Client: The target is YbeY, an rRNA maturation RNase from Lujinxingia. Where does a 65-residue minibinder sit on it?

Target sequence: MELRDPELSVVLTDDEEIRQLNRQWRGEDHATDVLSFPLYEADEIPDDPMALGDIIISLPYAERLVASEEHRRRLAEAAGVAPQELRWTLIDEVAFLFVHGLLHLIGHDHAEPEEEAEMRAEERRVFALMLPMLESSPAPSSP

Starting binder: PYILTISIHADDDGGFVSISYSEIPDPTEEFEELVEEIVRALRRMIRLIIRYLRRFRRRFRMRRQ

Computed backbone of the complex, before any changes:
């Protein structure tokens, strides 16, 4: 009989809470968009794990990223569209941050350069698959 | 400040994923709608995400016999 433990947690929070976590665990006293906390070190994962860890996302930080022209330019480039044709909402950003955090959570054990490169290639493949699920069609001239 | 936890579970049948989230104290209607939209987005992607979770776990951890 399986216990009702989560396989994965996504925590939505604010800048102050994620800043405190970032300071406590990374020694960096500032807000960030996403943090990933594996429940186990890669070499400590039990044979039958009930959970992988937590992905922490600051909603206010993500909201500012969506409004950032630099961020939108990078997303448009990755999606192969002109920046003015990019349709990217807060929901899309949160979904993207979740996938980014997830992939690092389960693949953060990249002691070898080959594993890191494969991890980044997988991020690109997942991002490309996400684009049709996220509303990336050109916006009309109305807001 | 707030903390909202979204828990993602694989079911006992090995193919279905359930998503639950903690109660939001004193939520605004706007915030509840935002959370629901986020959960819906995660559900739309969940089959892809679970597929990759299972592939990664198998790749980095051999299944016990």

Consultant: It pairs a strand with the target's sheet and lays a helix across neighbouring hydrophobic helices. All structures and binding changes here come from a model's assessment of each interface, not from measurement. Each design edits the template, meaning the best binder so far.

Client: Do p.Ile6Val, p.Ile49Met, p.Arg61Asn and p.Arg64Asn make the association less stable?

Consultant: Yes, predicted stability falls. Binder Val6 keeps the backbone pairing with target Val10 but, a carbon shorter, loses target Leu12. Binder Met49 trades target Phe98 for Val126. Looser packing may be responsible, though no edit is isolated.

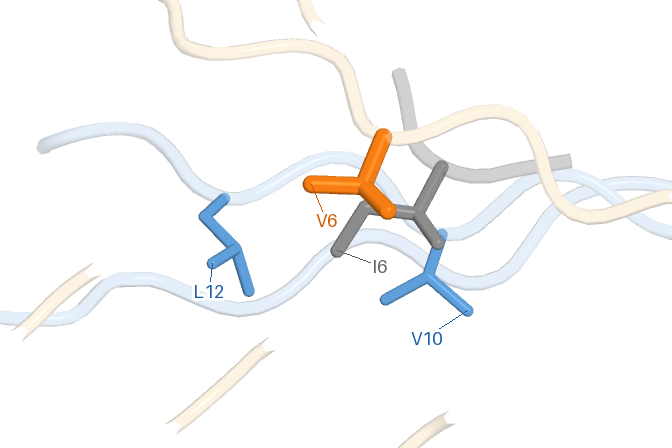
p.Ile6Val beside target Val10 and Leu12, with the old side chain gray, the new orange and target residues blue. Each close-up shows one of several predicted models, with close polar atoms joined by dashes; the discussion ignores those that don't recur across predictions.

Client: Would p.Ile6Val with p.Glu37Lys help or hurt the interaction?

Consultant: Hurt, the model says. Binder position 37 touches target Ile91 with either charge, while Val6 again misses target Leu12, which casts suspicion on the shorter side chain.

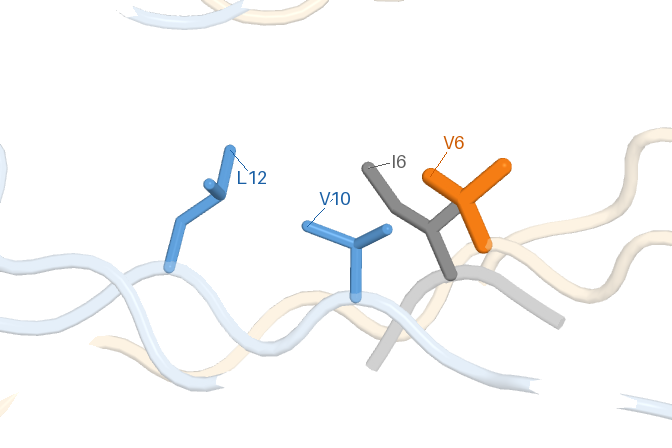
p.Ile6Val near target Val10 and Leu12.

Client: Characterise the binding outcome of p.Tyr2Glu, p.His9Arg, p.Ala10Ser and p.Ile38Pro.

Consultant: Impaired binding is predicted. Binder Tyr2 rests against target Leu12, Thr13, Asp14 and Leu59, whereas glutamate only grazes Asp14. Binder Pro38 loses target Leu12 and Ile91 and may strain its helix. A salt bridge from binder Arg9 to target Glu7 apparently cannot compensate.

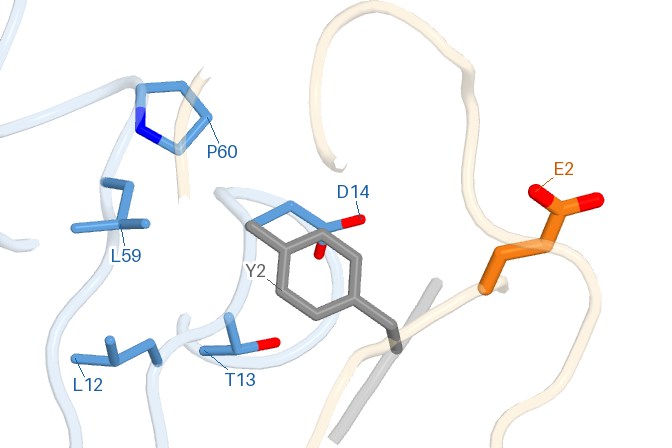
p.Tyr2Glu with target Leu12, Thr13, Asp14 and Leu59.

Client: Do p.Ala10Lys and p.Phe31His destabilise the association?

Consultant: Yes, it is modelled as less stable. Binder Lys10 gains a salt bridge to target Asp48, but the more polar His31 leaves target Leu59. The binder shifts, and its Tyr2 loses hydrogen bonding to target Thr13.

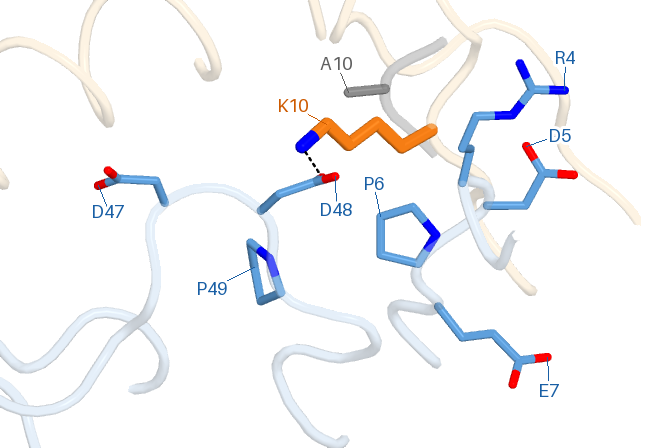
p.Ala10Lys among target Glu7, Asp47 and Asp48.

Client: Would p.Met45Arg and p.Arg64Phe help or hurt?

Consultant: They are expected to hurt. Binder Arg45 reaches target Asp92, yet brings charge beside target Ala95 and Met130, which probably suit methionine better. Binder Phe64 finds no lasting partner, and the binder again shifts, loosening its Tyr2.

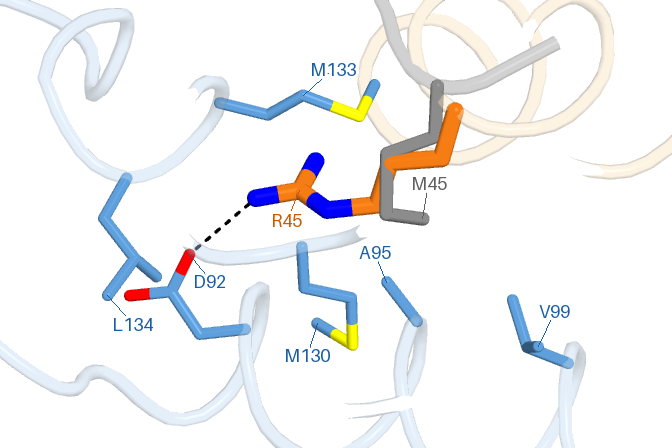
p.Met45Arg with target Asp92, Ala95, Met130 and Met133.

Client: What is the outcome of p.Thr5Asp with p.Ile8Gly?

Consultant: Severely impaired predicted binding, with no reliable placement of the binder. Its Ile8 normally pairs with the target strand and lies against target Leu8 and Phe98. Glycine removes that side chain, and both new residues are poor strand formers, so the pairing may fail.

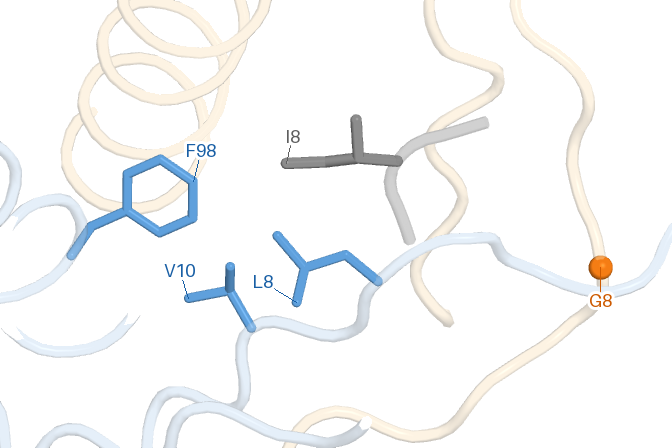
p.Ile8Gly, laid onto the template's pose, near target Leu8, Val10 and Phe98.

Client: Do p.Ala10Arg and p.Phe31Tyr make the complex less stable?

Consultant: Yes, computed stability drops. Binder Arg10 only brushes target Leu3 and Arg4, Tyr31 mostly withdraws from target Leu59, and binder Tyr2 loses target Thr13. Added polarity at position 31 may be unwelcome, as with histidine.

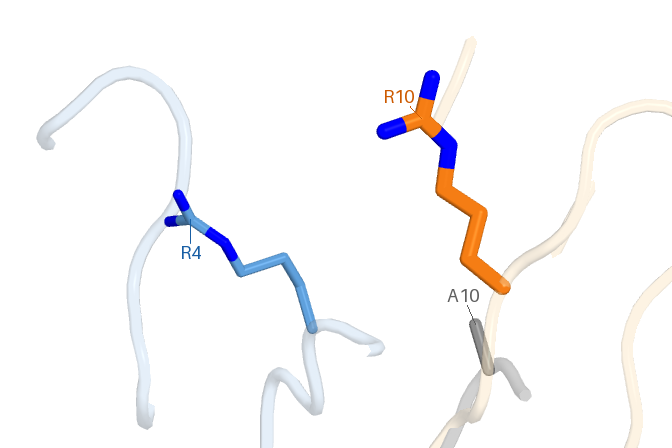
p.Ala10Arg near target Arg4, with the old binder laid onto the new pose.

Client: Would p.Tyr2Phe, p.Ile38Glu, p.Leu42Met and p.Phe60Thr help or hurt?

Consultant: Hurt badly, in the prediction, leaving no trustworthy arrangement. My main suspect is binder Glu38, which puts a charge where isoleucine meets hydrophobic target Leu12, Ile91 and Val94, but the other edits may contribute.

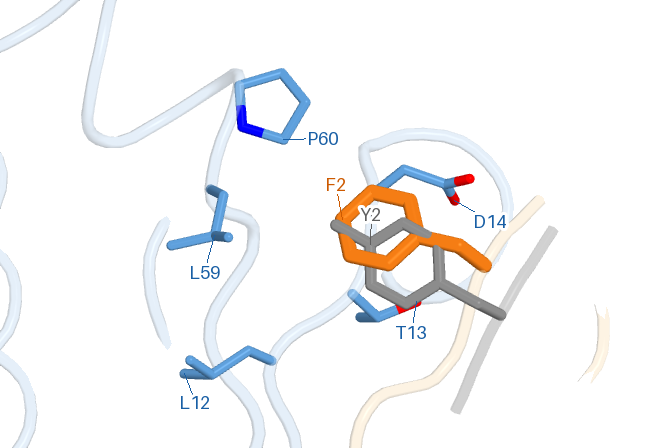
p.Tyr2Phe beside target Leu12, Thr13, Asp14 and Leu59.

Client: Characterise p.Leu4Asn with p.Phe60Tyr.

Consultant: Greatly impaired binding, according to the model, which cannot settle where the binder goes. In the template, Leu4 holds target Leu12 through backbone and side chain, while binder Phe60 merely skims target Ile106. The polar asparagine therefore seems the likelier cause.

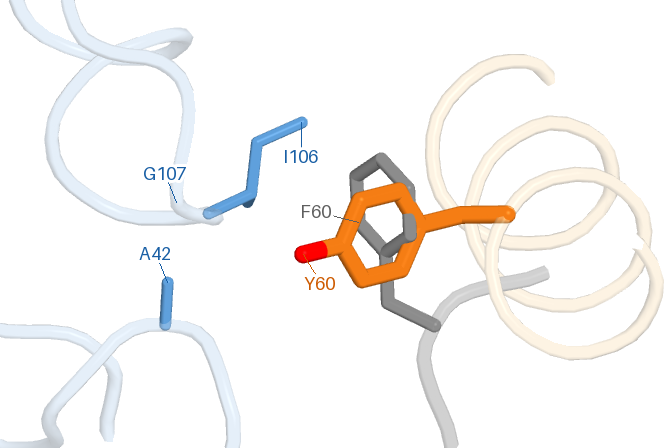
p.Phe60Tyr near target Ala42, Ile106 and Gly107.

Client: Do p.Pro1Lys and p.Ile38Tyr make the association less stable?

Consultant: Yes, far less by prediction, and the binder's placement becomes uncertain. Its Pro1 hardly meets target Asp14, but its Ile38 nestles among target Leu12, Ile91 and Val94, where tyrosine is plausibly too bulky.

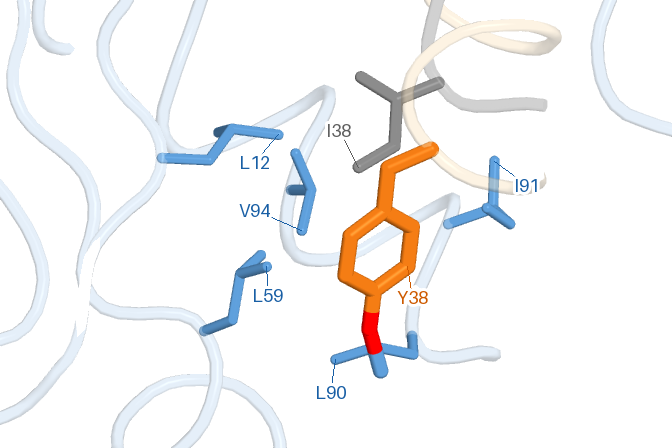
p.Ile38Tyr among target Leu12, Ile91 and Val94.

Client: Would p.Ile8Trp, p.Leu48Glu, p.Leu53Arg and p.Arg57Asn help or hurt?

Consultant: They hurt the modelled interaction. Binder Trp8 touches target Pro6 but abandons the strand pairing and target Leu8 and Phe98. Binder Glu48 loses hydrophobic target Leu129 and Met133, and binder Asn57 drops the salt bridge to target Glu7. The binder also moves, so blame is hard to assign.

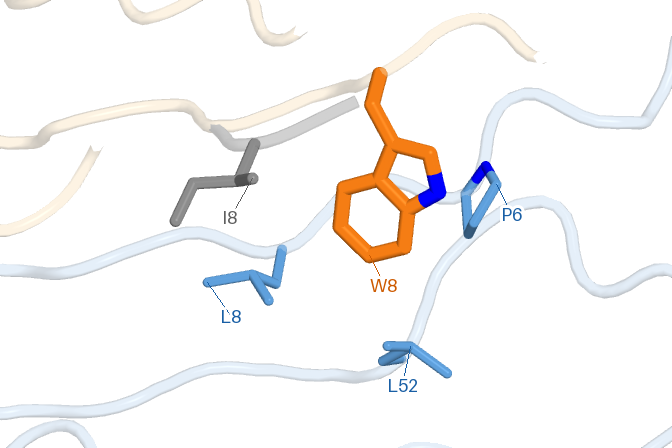
p.Ile8Trp near target Pro6, Leu8 and Leu52, with the old binder laid onto the new pose.

Client: How does binding fare with p.Leu4Pro, p.Ser7Arg, p.Leu42Phe and p.Arg57Val?

Consultant: It is predicted to be impaired, so the starting binder remains the template. Binder Arg7 takes over the salt bridge to target Glu7, while Val57 meets target Ile45 and Pro49. However, binder Tyr2 loses target Leu12 and its hydrogen bonds to Thr13, perhaps disturbed by the nearby proline.

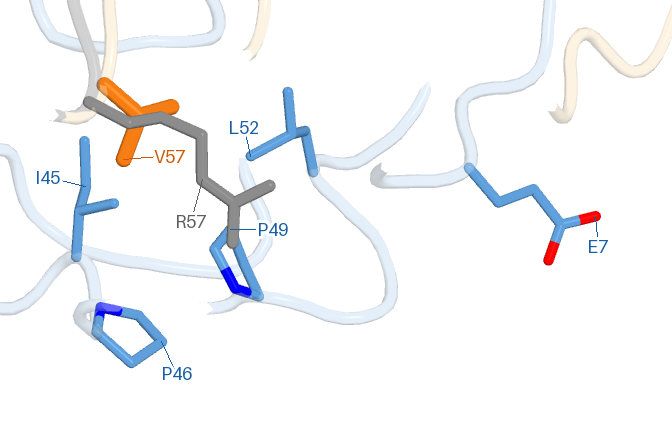
p.Arg57Val with target Glu7, Ile45 and Pro49.

Client: Do p.Ile3Thr, p.Ser18Thr, p.Leu42Phe and p.Arg64His make the association less stable?

Consultant: No, predicted association becomes far more stable, and all four edits enter the template. Binder Phe42 keeps target Phe98 and adds Val10, suggesting that the larger ring fills space between the target's helix and strand. Binder Thr3 moves from target Glu17 to Val11, while binder Thr18 and His64 make little contact. No edit earns sole credit, and Phe42 also appears in the previous design.

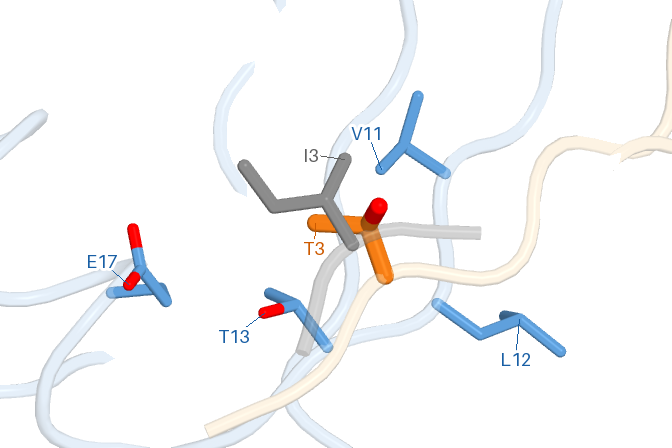
p.Ile3Thr beside target Val11 and Glu17.

Client: Would p.Tyr2Trp and p.Arg47Tyr help or hurt?

Consultant: Hurt, as modelled. Binder Trp2 retains tyrosine's packing but loses the side-chain hydrogen bond to the backbone of target Thr13. Binder position 47 has no lasting contact either way, so the contacts explain little.

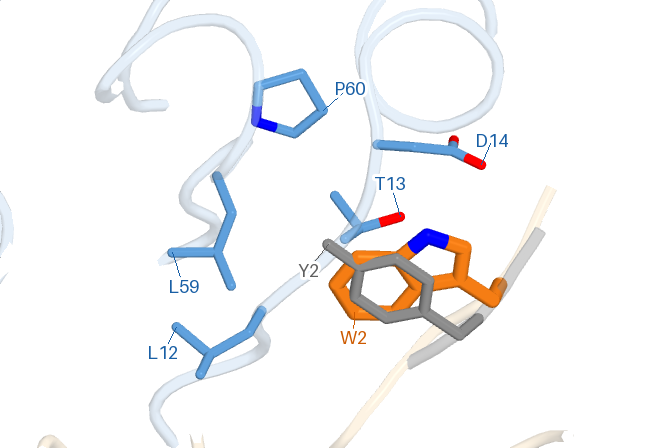
p.Tyr2Trp with target Leu12, Thr13, Asp14 and Leu59.

Client: Characterise p.Met45Gln with p.Tyr52Leu.

Consultant: Greatly impaired binding is expected. Binder Met45 fits among target Ala95, Met130, Met133 and Leu134, which polar glutamine scarcely engages. Binder Tyr52 spans target Leu102, Leu103, Ile106 and Val126 and hydrogen-bonds to Glu122, whereas leucine lacks both the reach and the hydroxyl. Both helix anchors appear to give way.

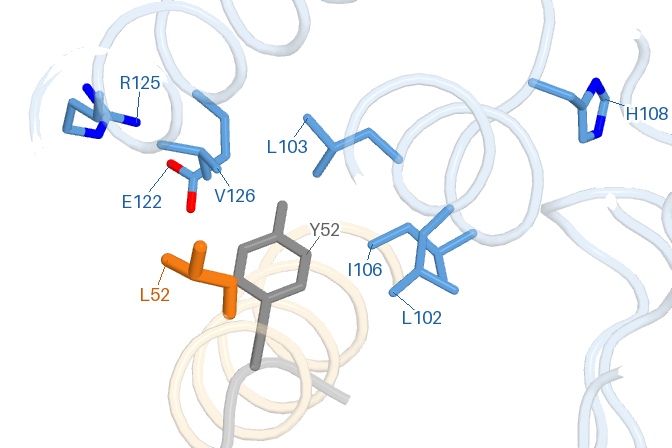
p.Tyr52Leu among target Leu102, Ile106, Glu122 and Val126.

Client: Do p.Tyr2Trp and p.Glu37Arg destabilise the complex?

Consultant: No, computed stability is about the same, and the template stays. Binder Trp2 covers the same patch as tyrosine, and Arg37 touches target Ile91 as glutamate does, presumably through its nonpolar stem.

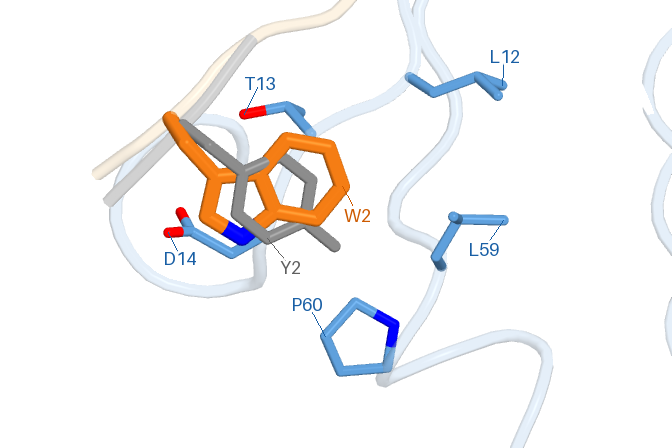
p.Tyr2Trp near target Leu12, Thr13, Asp14 and Leu59.

Client: Would p.Pro1Arg and p.Ile8Phe help or hurt?

Consultant: Hurt greatly, the prediction says. Binder Arg1 leans on target Asp14, but Phe8 loses target Phe98 and the backbone pairing with target Glu7. Together with the glycine and tryptophan designs, this suggests that position 8 needs isoleucine's size and shape as well as its hydrophobicity.

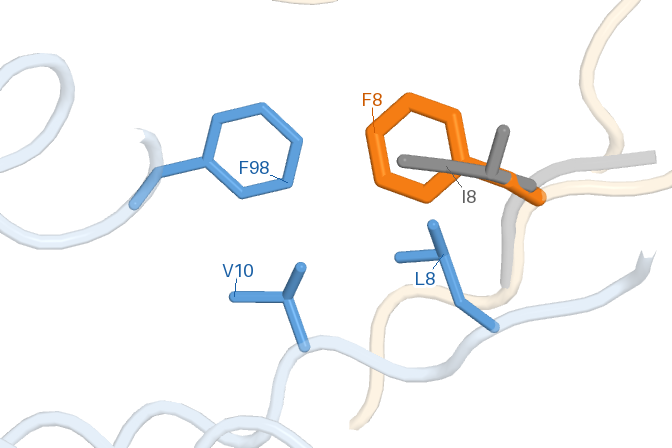
p.Ile8Phe beside target Leu8, Val10 and Phe98.

Client: Characterise p.Tyr2Trp with p.Phe60Leu.

Consultant: Improved predicted binding, and both edits join the template. Binder Leu60 keeps target Ile45 and exchanges Ala42 for Pro49. Nearby, binder Arg57 gains a salt bridge to target Asp48, and binder His64 meets target Asp47. Trp2 packs much as tyrosine does and accompanies no gain in earlier designs, so a better fit around Leu60 is the likelier explanation, though unproven.

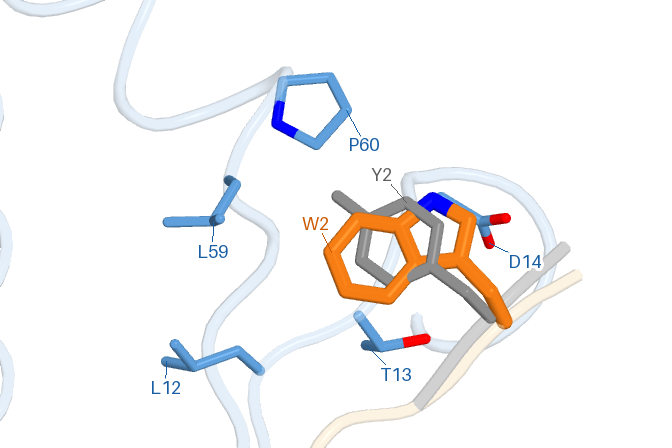
p.Tyr2Trp beside target Leu12, Thr13, Asp14 and Leu59.

Client: Do p.Ile38Val and p.Phe42Leu make the association less stable?

Consultant: Yes, much less stable in the model, so neither is kept. Binder Val38 no longer reaches target Leu59, and Leu42 only skims target Val10 and Phe98. Shrinking both neighbours probably leaves the centre of the interface underfilled.

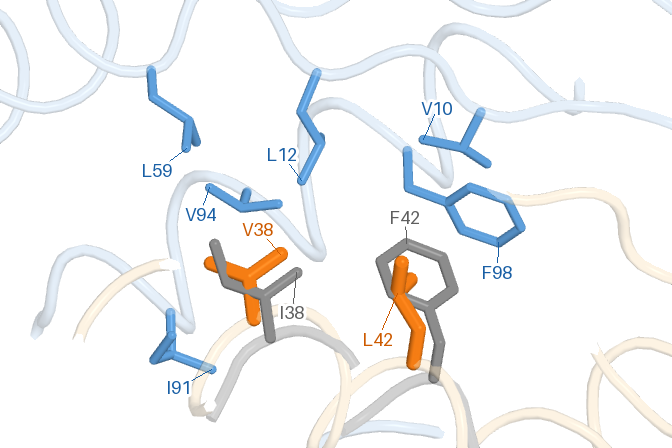
p.Ile38Val and p.Phe42Leu with target Val10, Leu12, Leu59, Ile91 and Phe98.

Client: Which design is best overall?

Consultant: The one carrying p.Tyr2Trp, p.Ile3Thr, p.Ser18Thr, p.Leu42Phe, p.Phe60Leu and p.Arg64His. Its interface is confidently modelled, and its predicted binding is far better than the starting binder's.

Final sequence: PWTLTISIHADDDGGFVTISYSEIPDPTEEFEELVEEIVRAFRRMIRLIIRYLRRFRRRLRMRHQ

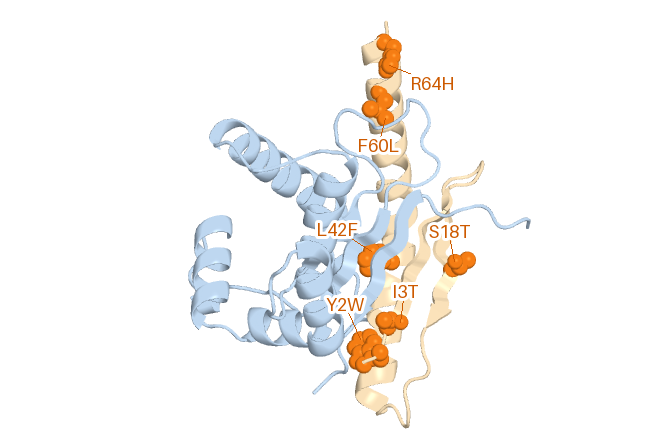
The final complex, with the target pale blue, the binder pale orange and side chains that differ from the start as orange spheres.

Client: What does this target want from a binder?

Consultant: The predictions favor a strand whose Leu4, Ile6 and Ile8 pair with target Leu12, Val10 and Leu8, preceded by tyrosine or tryptophan at binder position 2, against target Thr13 and Leu59.

Along the binder helix, they favor closely fitted hydrophobic side chains: Ile38 against target Leu12, Leu59 and Ile91, Phe42 against target Val10 and Phe98, and Met45 beside target Met130 and Met133. Binder Tyr52 adds a broad ring and a hydrogen bond to target Glu122. At the helix's end, Leu60 meets target Ile45 and Pro49, while binder Arg57 and Arg61 complement target Asp48.

Because the edits come in groups, the warnings are inferences. Avoid polar or charged replacements at hydrophobic anchors, glycine or aromatics at binder position 8, proline or tyrosine at 38, and smaller side chains at 6, 38, 42 or 52. In these predictions, a new salt bridge is no substitute for well-fitted packing and strand pairing.